The target is a TF-B3 domain-containing protein from Glycine subgen. Soja: MPPLEQQTCGRPVPRLTTRKYVWTTEVTQSMLGASYPLVLPTSVGPYVHACAQHMTILRKHAPALQWNVIVNGEKYITRPWYQFLVDSDFIHGDEISFYFRSYDKVWEMVIRRQKDWEDTDSD

The starting design is a 71-residue minibinder: QRRRRPYRYLSMAEIQAFLQRMSPENRAAFMESIQNLAELVEASGGGGRRVRFPDEEDFKMIMAFAAQLMQ

The predicted pose of the binder on its target:
Amino acid sequence: MPPLEQQTCGRPVPRLTTRKYVWTTEVTQSMLGASYPLVLPTSVGPYVHACAQHMTILRKHAPALQWNVIVNGEKYITRPWYQFLVDSDFIHGDEISFYFRSYDKVWEMVIRRQKDWEDTDSD
Amino acid sequence: QRRRRPYRYLSMAEIQAFLQRMSPENRAAFMESIQNLAELVEASGGGGRRVRFPDEEDFKMIMAFAAQLMQ
């Protein structure tokens, strides 16, 4: 997005990105042990509304995901969530961060696997 | 000693130090970019608030942007 340069005459700098960080989910042991739904934080609601409860989620090195959000008091992803965790070999402690692009209503996913990092102490 | 956490962080003090060297208009642009790319977090040991960048490339872009905005 955006050719905002015309709309921001007098602003000295462009935007760095059109995506906005929304939330991070840590993979828990219980998520891996049973087909539990992913309950979306309340703060995700406006973004779920913006994409009409259908999430197209881009991944860096894999095909996009297509997830429908179920709304029943809470907002959640059911079977696709567990299947995604199993298919992608997640383990407890891995993190998945979600970004939303308001321009085209598409999500981006950033995965941080525990095996690619370790706990740290300051020197 | 173990390595630093894989996230890149900025403390509120580091952010304030950058902002002091920016014009008011540049401060607004910088803060908007942080709000769009980073998550506000509380240090687990009570060490104060920080922002974390789940994507390392976003941190790199923010640091380059800060350098561009400072006088």

The site combines a target loop running through L16 to R19, a strand surface bearing Y21, E95, S97, V110 and R112, and a helix carrying W117. The binder's second and third helices meet the loop, while its own loops and short strands reach the rest. All structures and effects on binding here are computational estimates, not measurements. Each variant makes one substitution in the parent, the best design up to that point.

## Variant 1: R2->N

R2->N, in the binder's N-terminal loop, leaves predicted binding about as it is. The arginine lies against target E118, whereas asparagine finds no steady partner. Binder R5 picks up target W117 and binder L37 picks up target L16, which may compensate. The parent stays.

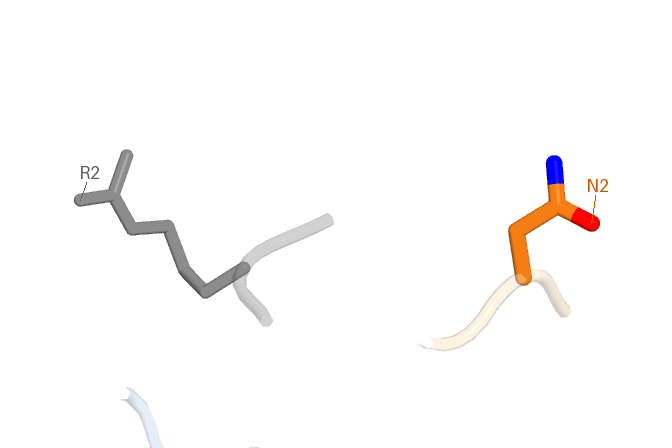
R2->N, with the old binder overlaid on the new pose, old side chain gray and new orange; target residues, blue in these views, are too distant to appear. Each close-up shows one of several predicted models, with close polar atoms joined by dashes; the text follows the consensus of the predictions, so the two can differ.

## Variant 2: R52->E

As a result of R52->E, in the binder's third strand, predicted affinity is lost. Arginine forms a salt bridge with target E95, though it also sits near the positive R112. Glutamate gives up the bridge and only grazes R112, so reversing the charge seems to buy little.

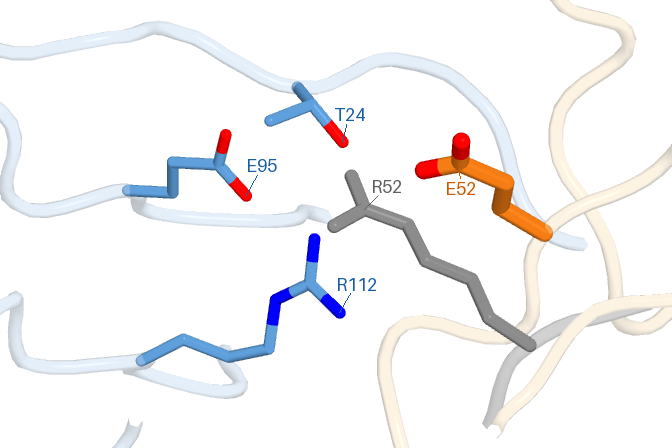
R52->E beside target T24, E95 and R112.

## Variant 3: R52->H

Predicted binding after R52->H is weaker. Histidine hydrogen-bonds to target R112, but the pose shifts and binder R8 comes near that same positive residue. Both replacements forfeit the E95 bridge, which suggests it matters in this parent, and arginine stays.

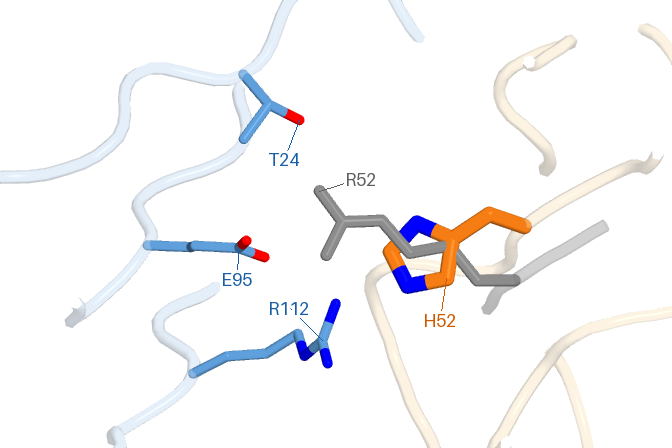
R52->H beside target T24, E95 and R112.

## Variant 4: N26->F

With N26->F in the binder's second helix, modelled binding appears enhanced. Asparagine only brushes target P12, while phenylalanine packs against R11, V13 and P14. The ring probably helps by covering nonpolar loop surface that a small amide cannot. Binder R5 also gains contact with target W117, and binder N36 with target T17. This becomes the parent.

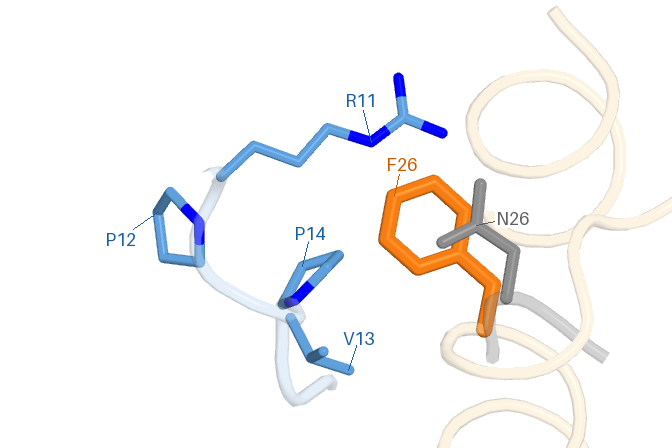
N26->F with target R11, P12, V13 and P14.

## Variant 5: E39->G

E39->G, in the binder's second strand, greatly weakens predicted binding. Glutamate both hydrogen-bonds to and lies against target Y21; glycine merely skims Y21 and Y99. The pose shifts, and although binder Q35 and N36 find new contacts, binder Y7 loses target E95 and R112. E39 may therefore help position the wider interface.

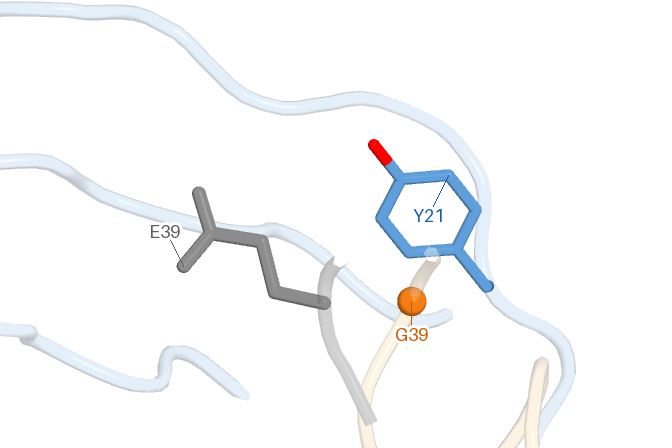
E39->G beside target Y21, with the old binder overlaid on the new pose.

## Variant 6: D55->Q

D55->Q, in the loop before the binder's third helix, costs a great deal of predicted affinity. Aspartate pairs with target R19 and rests on V110. With glutamine, which is longer and uncharged, the complex cannot be modelled reliably, so any blame on the missing salt bridge is an inference.

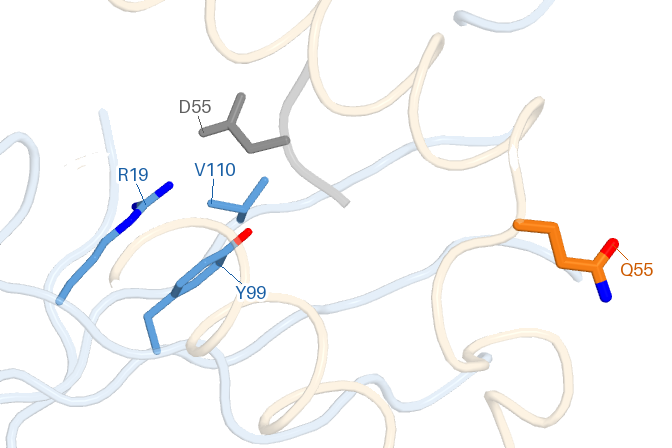
D55->Q overlaid on the parent's pose, with target R19, Y99 and V110.

## Variant 7: F26->V

Predicted binding after F26->V is much weaker. Valine keeps none of the ring's steady contacts with target R11, V13 and P14, and binder N36 leaves target T17. Hydrophobicity alone seems insufficient: like the original asparagine, valine is probably too short.

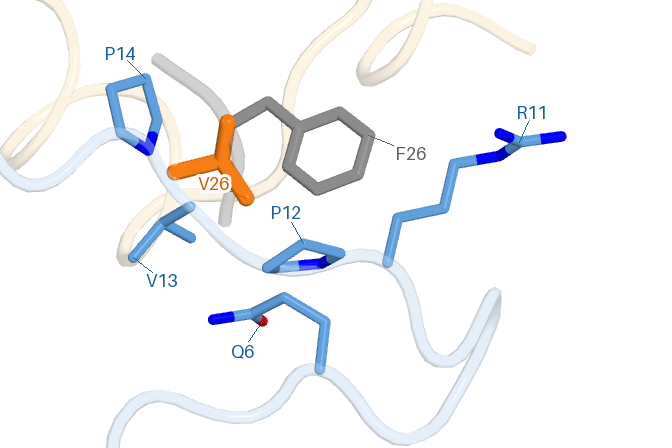
F26->V with target Q6, R11, P12, V13 and P14.

## Variant 8: R5->L

In the presence of R5->L, modelled binding appears sharply diminished. This arginine in the binder's N-terminal loop lies against target W117, and a long, positive side chain is a natural partner for an indole ring. The leucine variant has no trustworthy pose, leaving the cause uncertain.

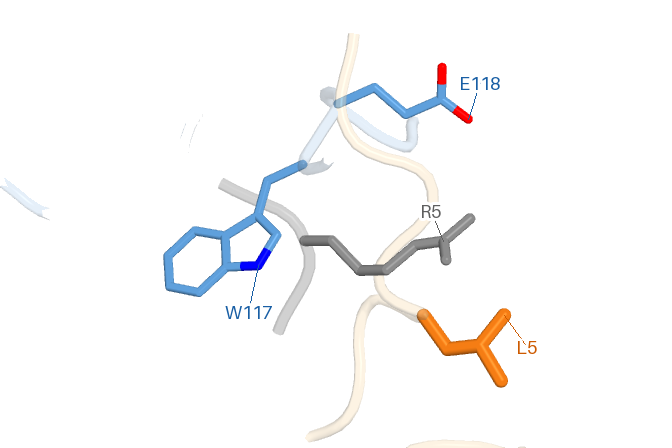
R5->L overlaid on the parent's pose, with target W117 and E118.

## Variant 9: L37->Y

L37->Y, in the binder's second helix, strengthens predicted binding. Leucine packs against target T17. Tyrosine instead packs against L16 and R19 and hydrogen-bonds to both the side chain and backbone of T18. A ring with a polar tip plausibly suits this partly greasy, partly polar loop.

Nearby, binder N36 trades its T17 contact for a hydrogen bond to the target L16 backbone, binder F65 gains target R15, and binder I62 leaves L16. The new parent carries F26 and Y37.

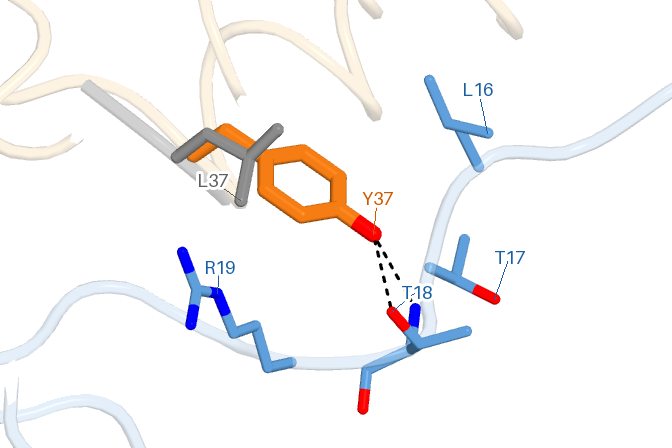
L37->Y with target L16, T17, T18 and R19.

## Variant 10: P54->V

As a result of P54->V, predicted affinity falls. This binder loop proline sits on target Y21 and S97. Valine keeps Y21 and adds a backbone hydrogen bond to R112, while binder D58 bonds to target Y99. However, the S97 contact goes, binder D55 leaves target V110, and binder N36 and M61 lose their hold on target L16. Proline's rigidity may keep these contacts aligned.

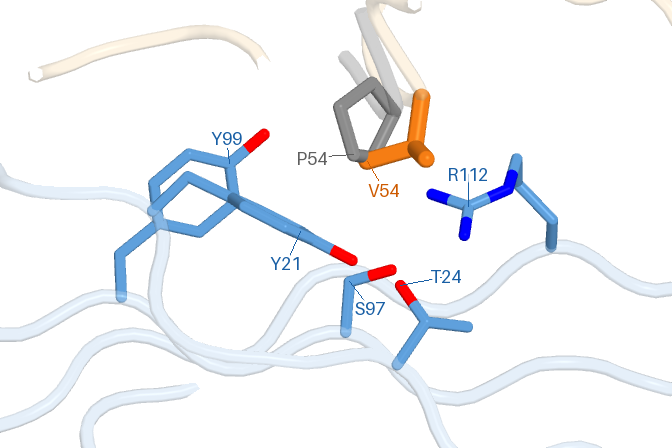
P54->V with target Y21, T24, S97, Y99 and R112.

## Variant 11: N36->Q

Predicted binding after N36->Q, in the binder's second helix, is far weaker. Both residues pair backbone to backbone with target Y21. But the longer amide bonds to the backbone of target R19 instead of L16 and presses against R19 and K20. Binder R4 also gains target W117, and binder E25 a salt bridge to target R11. The extra methylene may fit poorly, though the contacts do not explain so large a drop.

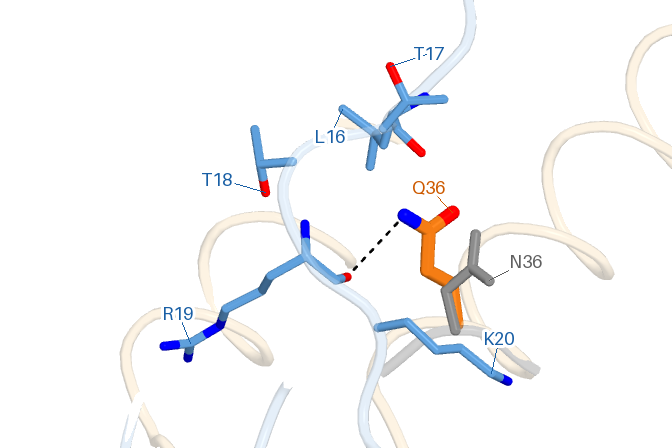
N36->Q with target L16, T17, T18, R19 and K20.

## Variant 12: F65->M

With F65->M in the binder's third helix, modelled binding appears greatly diminished. Phenylalanine spans target P14, R15 and L16, whereas methionine yields no dependable pose. A flexible chain may be a poor substitute for a broad, rigid ring against this loop.

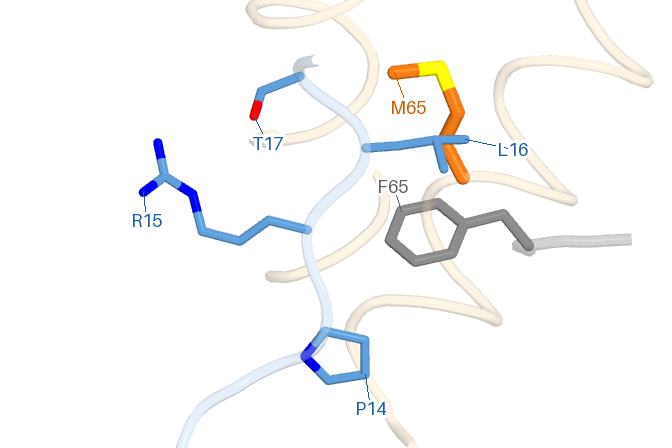
F65->M overlaid on the parent's pose, with target P14, R15, L16 and T17.

## Variant 13: R5->W

R5->W in the binder weakens predicted binding. In this parent, R5 lies against target W117 and makes a backbone hydrogen bond to R112. Tryptophan packs against D116 and W117 but loses that bond. Binder R52 regains its bridge to target E95, absent in this parent, without rescuing the variant. Taken with leucine, this suggests that hydrophobic bulk cannot replace arginine here.

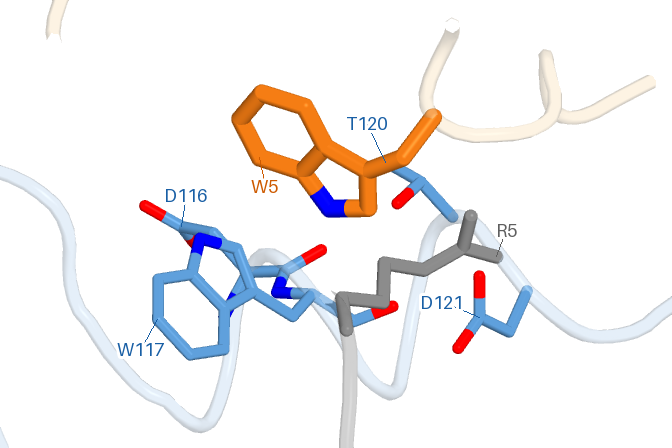
R5->W with target D116, W117, T120 and D121, the old binder overlaid on the new pose.

## Variant 14: A38->G

With A38->G, predicted affinity is essentially neither gained nor lost. Either residue in this binder loop only grazes target Y21, so the methyl group seems to contribute little. The parent keeps alanine.

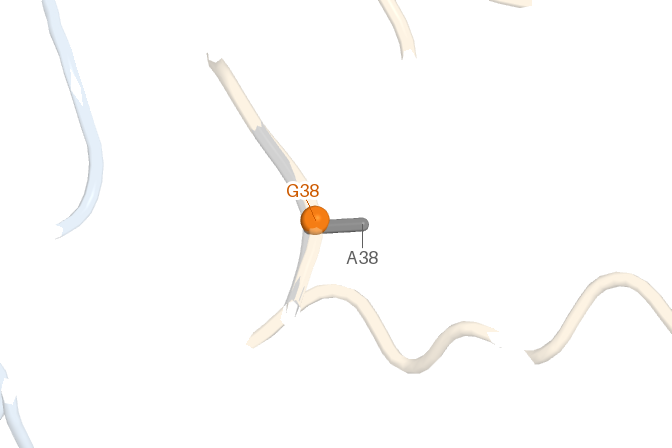
A38->G, with no target residue near enough to draw.

## Variant 15: M61->L

Predicted binding after M61->L, in the binder's third helix, is about the same. Both hydrophobic side chains pack against target L16. Binder N36 loses its bond to the L16 backbone, so that bond alone probably does not explain the penalty for N36->Q. The parent keeps methionine.

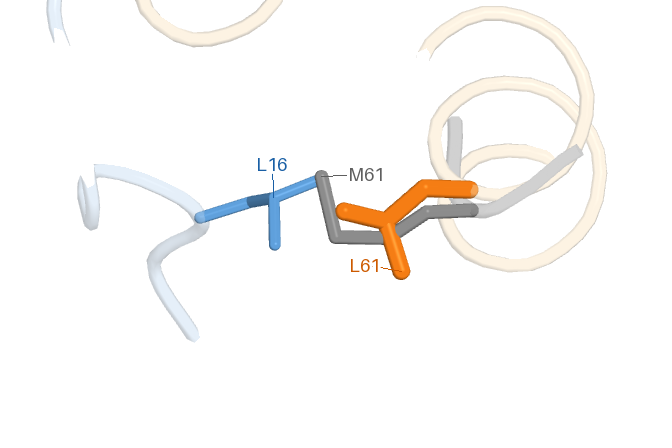
M61->L against target L16.

## Variant 16: D55->E

In the presence of D55->E, modelled binding appears much diminished. Glutamate keeps the salt bridge to target R19 and the V110 contact, and even adds a bridge to target K60. Only binder Y7's packing against target E95 is lost, which hardly accounts for the drop. Since glutamine is also one carbon longer, aspartate's short reach may matter beyond its charge.

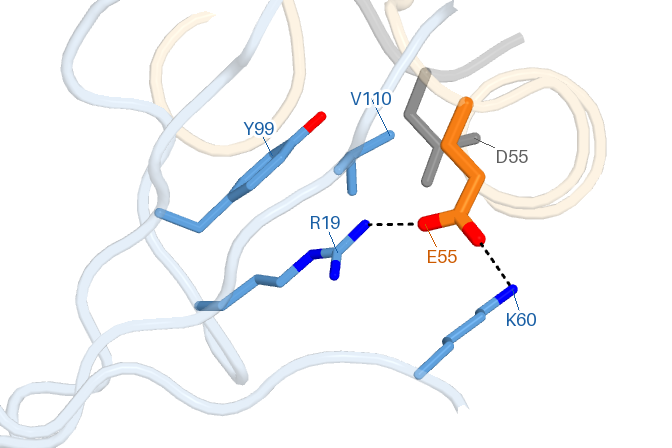
D55->E with target R19, K60, Y99 and V110.

## Variant 17: E32->I

E32->I, in the binder's second helix, greatly weakens predicted binding. Glutamate forms a salt bridge with target R15 and lies against T17. Isoleucine cannot pair with that charge, a likely cause, although no reliable pose emerges to confirm it.

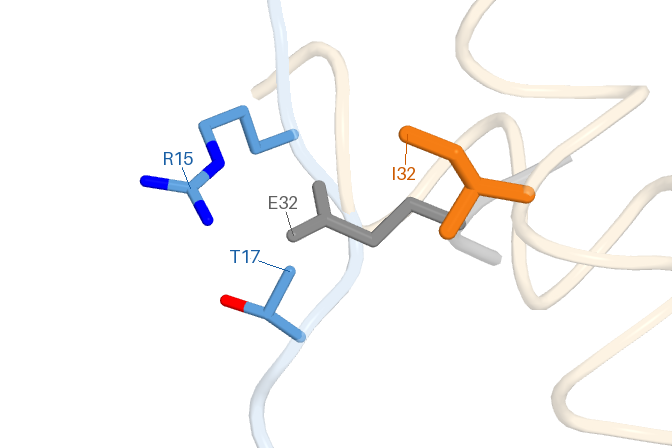
E32->I overlaid on the parent's pose, with target R15 and T17.

## The final design

The best design overall is variant 9, carrying N26->F and L37->Y: QRRRRPYRYLSMAEIQAFLQRMSPEFRAAFMESIQNYAELVEASGGGGRRVRFPDEEDFKMIMAFAAQLMQ

Its interface is modelled with confidence, and its predicted binding is far stronger than that of the starting design.

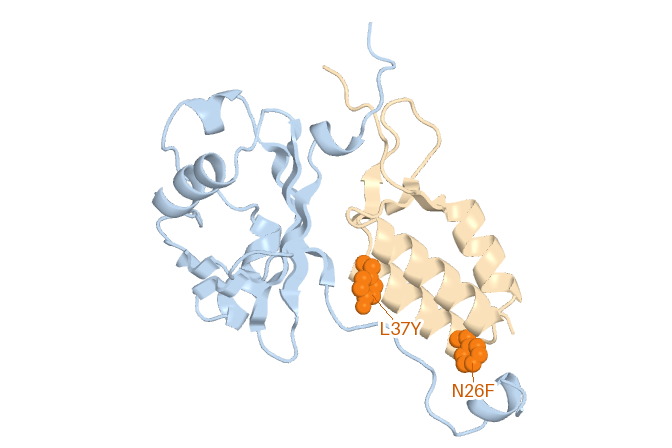
The final complex, target pale blue and binder pale orange, with the side chains changed from the start as orange spheres.

The predictions favor aromatic rings along the target loop from V13 to R19: binder F26 on V13 and P14, F65 on P14 through L16, and Y37 on L16 and R19 with hydrogen bonds to T18. They also favor acids opposite the loop's arginines, binder E32 for R15 and the short D55 for R19. Around target Y21 they prefer binder N36, E39 and P54, and beside target W117, binder R5. Binder R52 is preferred in the starting design, although its salt bridge is absent from the final model.

Binder positions 2, 38 and 61 tolerate the substitutions tried. The changes to avoid, by these estimates, are removing the rings at 26 or 65, stripping the acids at 32 or 39, putting a hydrophobic residue at 5, and lengthening 36 or 55, even when the new side chain makes extra contacts.